Student: A tyrosine on one strand of the target, an Immunity protein 35 domain-containing protein from Flavobacteriales, offers both its ring and its backbone to this nanobody.

The target is: MNLTEKEAIELGLKIMKDISFLFDESDNIIAVYTDKSETKVISNNSWLVGFPYGKEDYGRNVGANLIIDDELKKGIDISFRNGSITLGYDEEKDKYFVAKKFP

The starting nanobody is: EVQLLESGGGEVQPGGSLRLSCAASGFTLDEFILSWYRQAPGKQREWVSHIHRNGTINYAESVKGRFTISRDNAKNTLYLQMSSLRAEDTAVYYCARFEFTEFGIEQVWGQGTLVTVKP

Folding the sequences together gives this model.
């Protein structure tokens, strides 16, 4: 475990700000440390950070799952109901950007 | 009616021990990620420990070597054995259940149990 839970949340907040992904800041943001054996979507042990977003019409807010690779200390992708984002990172600017979107 | 109910909190002297319990109802423990969190007065909630569905366990550095998480699937109960307690361990302790879904991390929280370590 290379990042603390607080560091994972802080990196997650920075990532979402860098790419202008809007979420509900009034909820507690949590990060869950996840072994690579728990899911097929991660290559290394990772922090999975949940961000509630989206306005509900007759239900609850939906959320997005940000994957932060703990060994690399980098955001990898974001998955949500209708798609996903692959993240890129500009080391000179210290800024994340959307490298790819599905669809 | 998924519920988590913590118990076992109380007052203890520095260096003492306590065992917290989290009784689960409405679900089976080994199908979910189970965690302990704590919140000291005036501070944000912080992660303490978790146990994954496959039994993999991790601890926050501040509690490593002093706290032990475990689960008893027959009793549907999550435990936190705390030892070598310090004043900075004073907090309300919460158990939580997490599920990773395509719509986000689904969360269920208990109401908490207070642990006070006297200075």

How should I read the variants?

Tutor: Every structure and binding effect here is computed, not measured. Numbering runs sequentially along each chain, with no antibody scheme. Each variant makes replacements in the working design, the best nanobody so far, and is compared with it.

Student: In CDR3, F98 rests against target I30 and V32, and F100 against target L48 and N65. Does F98P/F100N change the binder's hold?

Tutor: Yes, it is predicted to lose hold, and no reliable pose emerges. Removing two rings from a largely hydrophobic surface probably hurts, though neither replacement can be blamed alone.

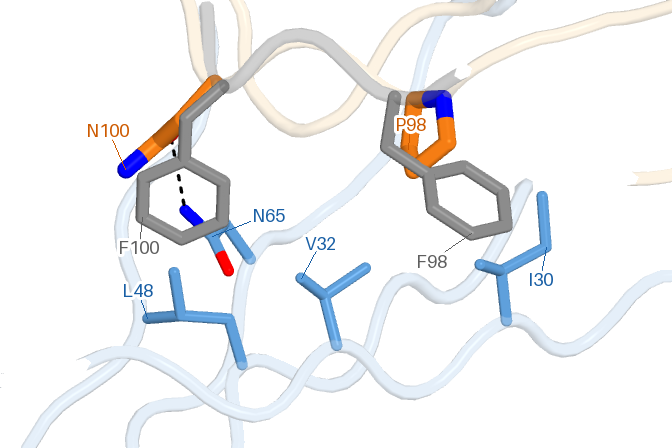
F98P/F100N beside target I30, V32, L48 and N65, with old side chains gray, new ones orange and target residues blue. The close-ups each come from a single predicted structure, whose polar contacts are dashed; the text counts only contacts that most of the models share.

Student: Does F100Y, adding a hydroxyl beside target L48 and N65, retain less affinity?

Tutor: Yes, predicted affinity falls, and the pose is uncertain. A longer, more polar side chain may fit poorly by that leucine.

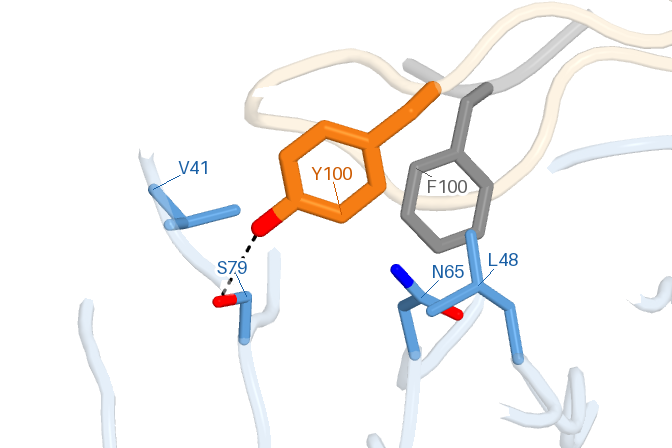
F100Y with target V41, L48, N65 and S79.

Student: True or false: F98A, removing the ring that meets target I30 and V32, strengthens binding.

Tutor: False; modelled binding weakens, without a dependable pose. A methyl group is probably too small to cover those two branched side chains.

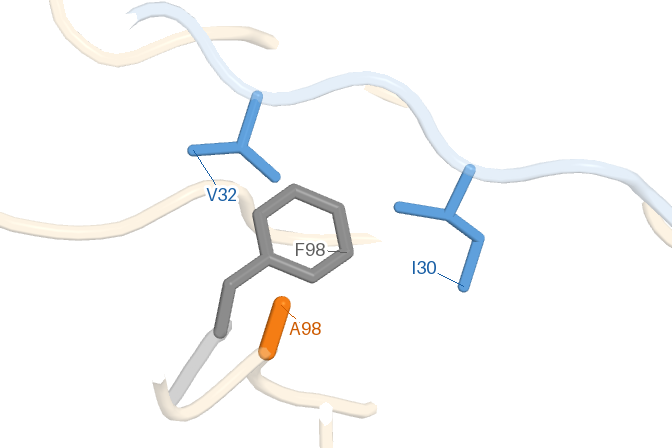
F98A with target I30 and V32.

Student: H52 in CDR2 hydrogen-bonds to the target's Y33 backbone and touches its T34 and E38. Does H52R hold on any differently?

Tutor: Yes, its predicted grip loosens, and its placement is unclear. Arginine might seem to suit the glutamate, but may be too long to reproduce histidine's hydrogen bond.

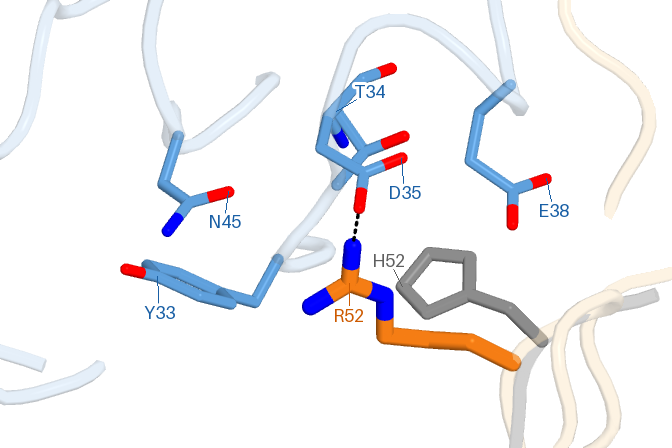
H52R with target Y33, T34 and E38.

Student: F103 in CDR3 bonds backbone to backbone with target G63 and leans on target R81. Does F103G retain less affinity?

Tutor: No, it is predicted to hold more, and becomes the working design. The backbone bond survives, so the ring appears dispensable, though the contacts don't explain the gain.

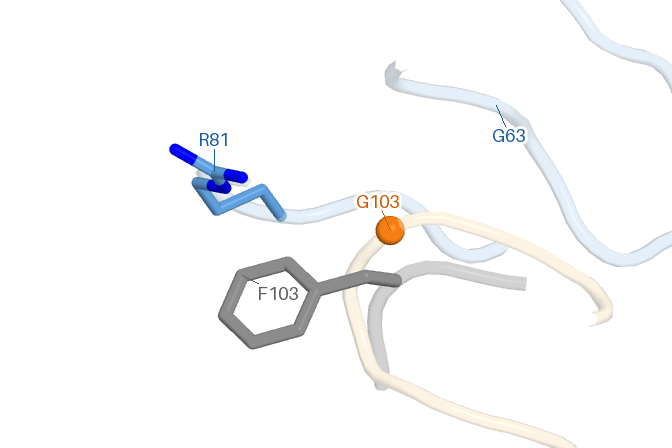
F103G with target G63 and R81.

Student: Q107 in CDR3 now hydrogen-bonds to the target's N28 backbone and touches its I30. True or false: Q107F strengthens binding.

Tutor: False; computed binding gets weaker. Phenylalanine touches target I30, P52, N61 and V62, with a backbone bond to N61, and binder R53 gains a salt bridge and hydrogen bond with target E38. But the N28 bond goes, binder T101 and E102 lose their backbone bonds, and G103 switches from target G63 to R81. The rearranged loop probably costs more than the new contacts repay.

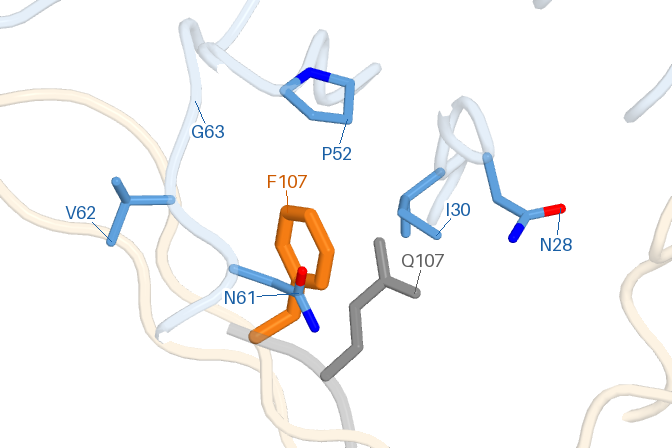
Q107F with target N28, I30, P52, N61 and V62.

Student: G104 in CDR3 only grazes target G63, A64 and N65. Does G104D alter the hold?

Tutor: Yes, the predicted hold is far weaker, with no trustworthy pose. There may be no room for a side chain, particularly a charged one, so near the target's strand.

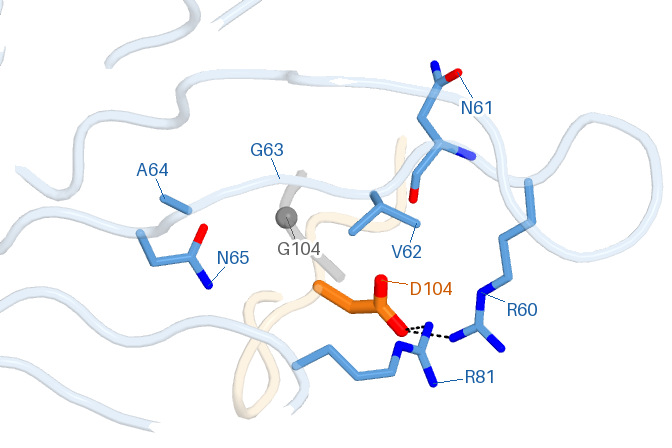
G104D with target G63, A64, N65 and R81.

Student: F32 in CDR1 has no consistent target contact, while F100 now touches target V32, L48 and N65. Does F32Y/F100I retain less affinity?

Tutor: No, predicted affinity rises, and both replacements enter the working design. Binder Y32 still has no regular partner, and I100 touches just target L48. A compact aliphatic side chain may suit that leucine, but neither replacement appears alone, so the credit stays open.

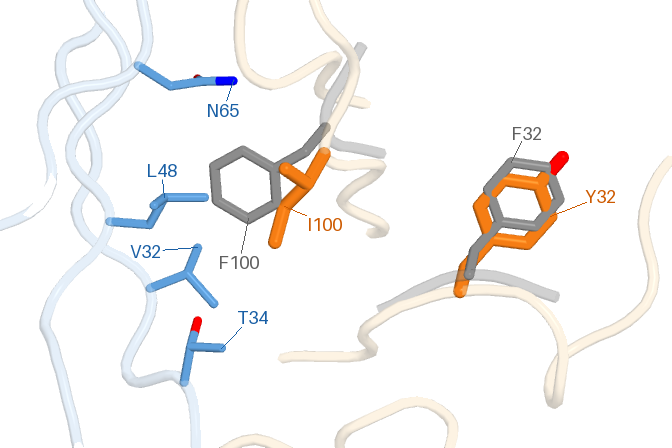
F32Y/F100I with target V32, T34, L48 and N65.

Student: True or false: G104P, replacing the glycine that skims target G63, A64 and N65, strengthens binding.

Tutor: False; expected binding drops sharply, and the pose is unresolved. Since aspartate also fares badly, the loop likely needs glycine's small size or its backbone freedom.

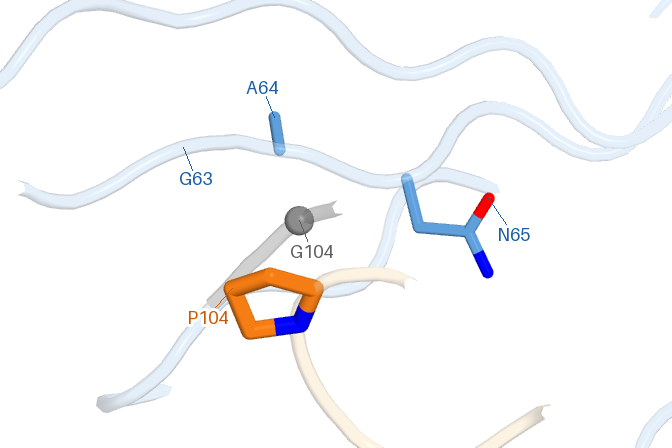
G104P with target G63, A64 and N65.

Student: N58 in CDR2 touches target M1. If we swap in N58Y, does the binder hold on differently?

Tutor: Yes, it is predicted to hold on better, and N58Y is carried forward. The ring lies against the target's tyrosine, Y33, and the residue hydrogen-bonds to target D35, while binder H50 gains contact with target V32. Tyrosine's reach plausibly lets it combine aromatic packing with a polar bond.

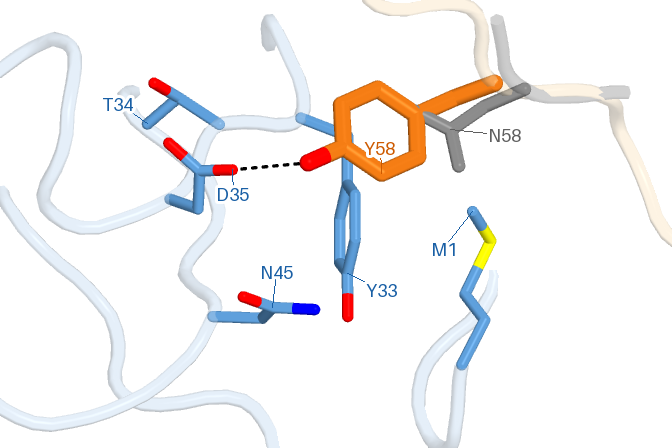
N58Y with target M1, Y33 and D35.

Student: G103 has only its backbone bond to target G63. Does restoring the ring with G103F leave less affinity?

Tutor: No, computed affinity is about the same, and glycine stays. The bond persists and contact with target R81 returns, while binder H50 loses its bond to the target's Y33 backbone. Glycine's earlier advantage may depend on the surrounding sequence.

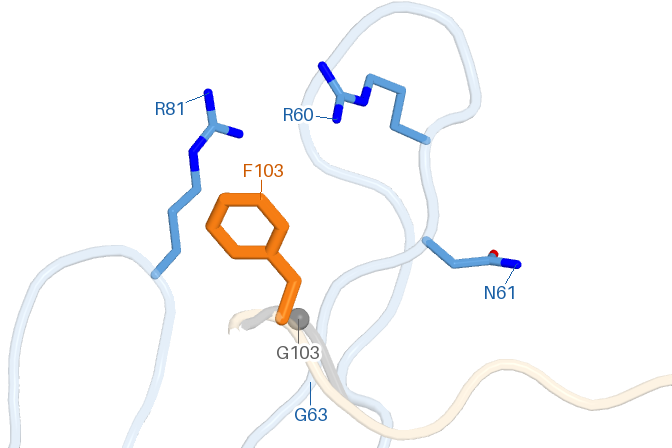
G103F with target G63 and R81.

Student: I105 in CDR3 sits against target I30 and G50. True or false: I105L strengthens binding.

Tutor: False; predicted binding is much weaker. Leucine makes a backbone hydrogen bond to target N65 but gives up both packing contacts, and binder Q107 also leaves target I30. The isomers are similarly hydrophobic, so the position of the branch probably matters.

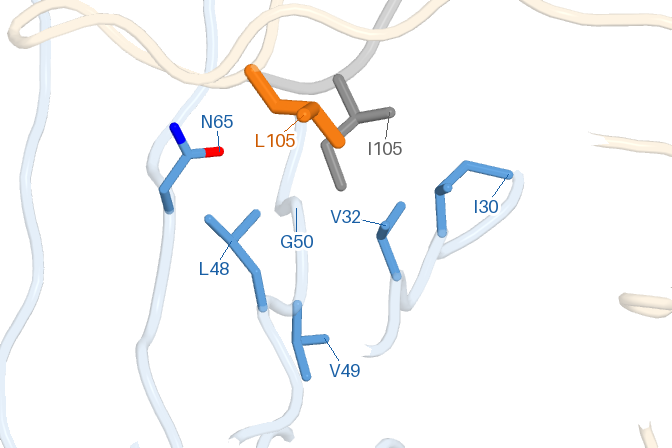
I105L with target I30, G50 and N65.

Student: I33 in CDR1 contacts target V32. Does I33D change the grip?

Tutor: Yes, the modelled loss is large, with no convincing pose. Burying a carboxylate against valine would likely strip away its water without supplying a polar partner.

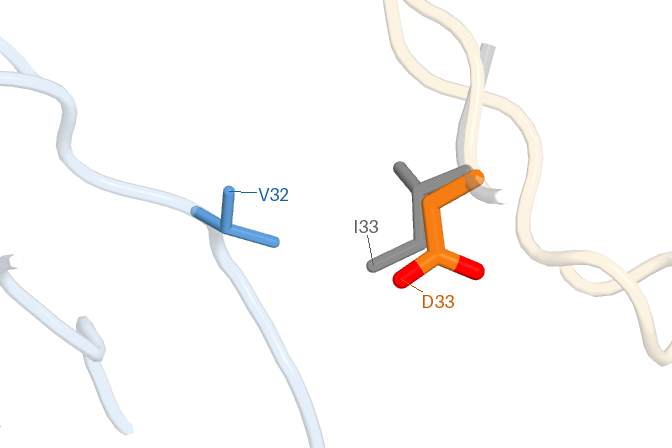
I33D, laid onto the earlier design's pose, with target V32.

Student: Q107 now hydrogen-bonds to both backbone and side chain of target N28, and touches target I30. Does Q107L retain less affinity?

Tutor: Yes, far less in the prediction. Leucine keeps the I30 contact but makes neither bond. Together with Q107F, this suggests that glutamine's amide matters more than added hydrophobic surface.

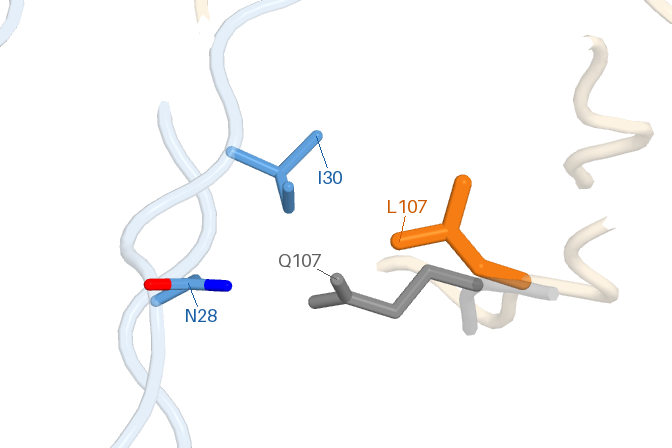
Q107L with target N28 and I30.

Student: I100 rests on target L48. True or false: I100Y strengthens binding.

Tutor: False; computed binding falls steeply. Tyrosine touches target V32, L48, V49, G50 and N65 and bonds to the target's I30 backbone. Binder Y37 gains contact with I30, but binder I105 trades I30 for target G63, and G103 loses its backbone bond. As with F100Y, tyrosine seems a poor fit, here perhaps pushing the loop out of place.

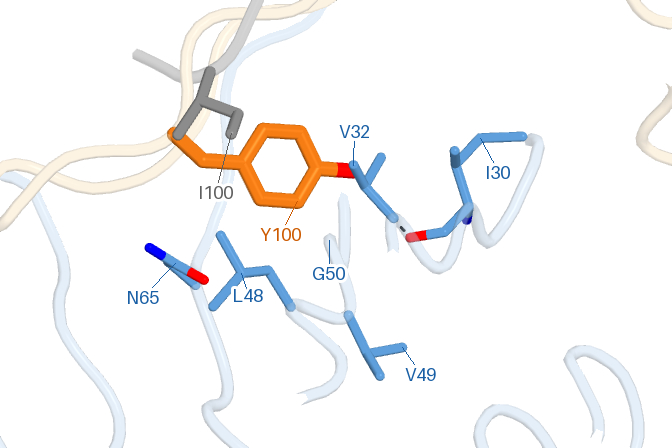
I100Y with target I30, V32, L48, V49, G50 and N65.

Student: Y59 in CDR2 just brushes target M1, and F98 covers target I30 and V32. Does Y59I/F98W hold on any differently?

Tutor: Yes, it is predicted to hold far less well, and cannot be placed reliably. This variant by itself cannot separate the two replacements.

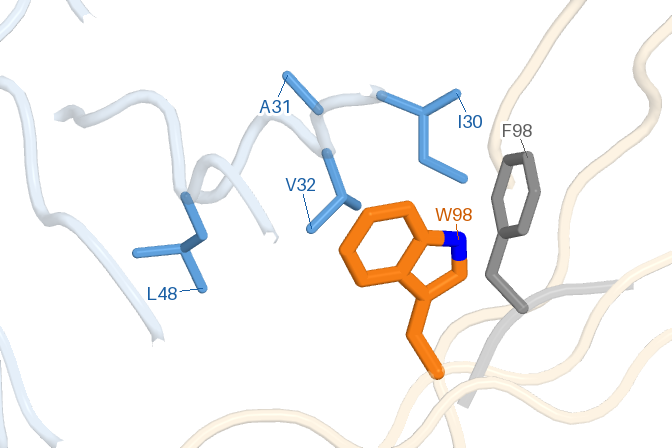
The F98W replacement with target I30, A31, V32 and L48.

Student: Does F98W alone, over the same target I30 and V32, retain less affinity?

Tutor: Yes, much less is predicted, again without a clear pose, so this replacement suffices for a large loss. Tryptophan is probably too bulky where alanine is too small.

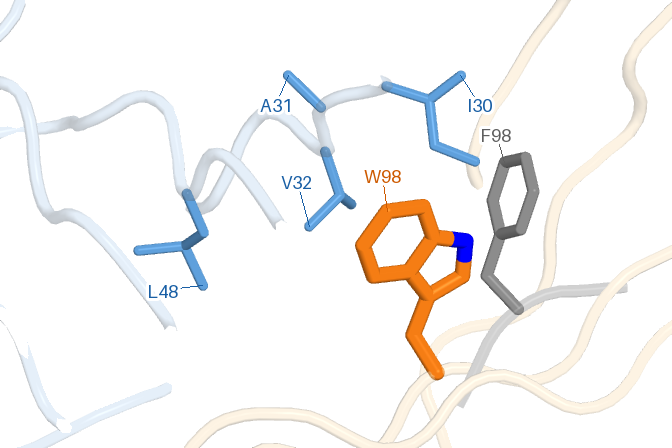
F98W alone with target I30, A31, V32 and L48.

Student: True or false: G103L, at the glycine bonded to target G63, strengthens binding.

Tutor: False; predicted binding is essentially unchanged, so the working design stands. Leucine keeps that bond and touches target R81, while binder E102 loses its backbone bond to R81. Position 103 seems to contribute mainly through its backbone.

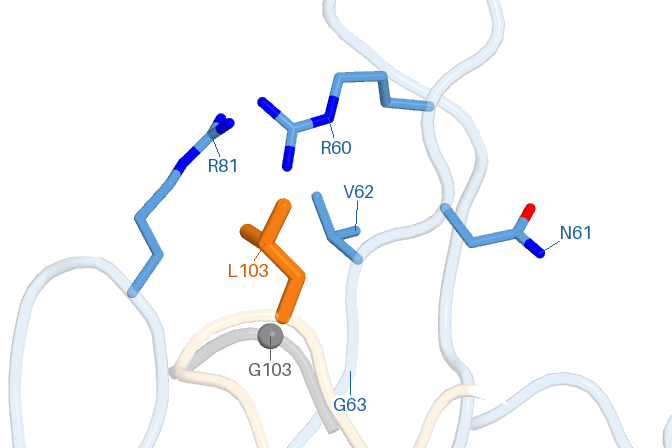
G103L with target G63 and R81.

Student: Which design ranks highest overall?

Tutor: The one carrying F32Y/N58Y/F100I/F103G. It is predicted to bind far better than the start, with moderate confidence in the modelled interface.

Its sequence is: EVQLLESGGGEVQPGGSLRLSCAASGFTLDEYILSWYRQAPGKQREWVSHIHRNGTIYYAESVKGRFTISRDNAKNTLYLQMSSLRAEDTAVYYCARFEITEGGIEQVWGQGTLVTVKP

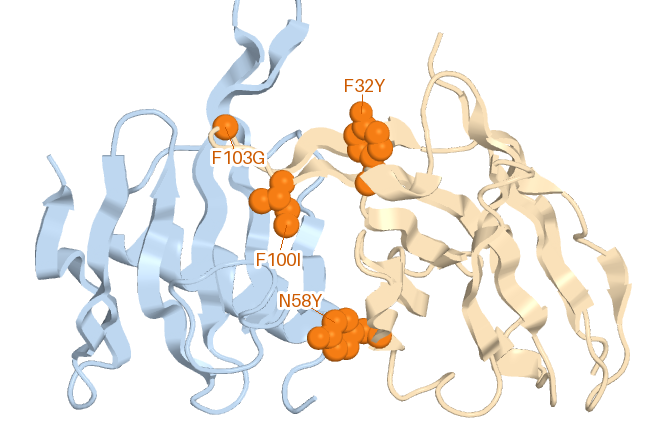
The whole final complex, target pale blue and binder pale orange, with side chains that differ from the start as orange spheres.

Student: What does this target want from a binder?

Tutor: The predictions favor closely fitted hydrophobic side chains over the target's I30, V32, L48 and G50: phenylalanine at binder position 98 and isoleucine at 33 and 105. Isoleucine at 100 is favored too, though only seen alongside F32Y.

Around that patch, they favor specific polar partners. Binder Q107 bonds to target N28, H50 and H52 to the target's Y33 backbone, and Y58 to target D35 while packing against Y33. Binder R53 pairs with target E38, and the binder's framework W47 meets target M1, E5 and W47, though no variant probes either. CDR3 adds backbone bonds to target G63, N65 and R81, with glycine preferred at 104 and some latitude at 103.

The predictions disfavor aspartate at binder position 33, arginine at 52, resizing 98, tyrosine at 100, aspartate or proline at 104, leucine at 105 and hydrophobic replacements at 107. Extra contacts seem a poor bargain when they displace several that CDR3 already makes.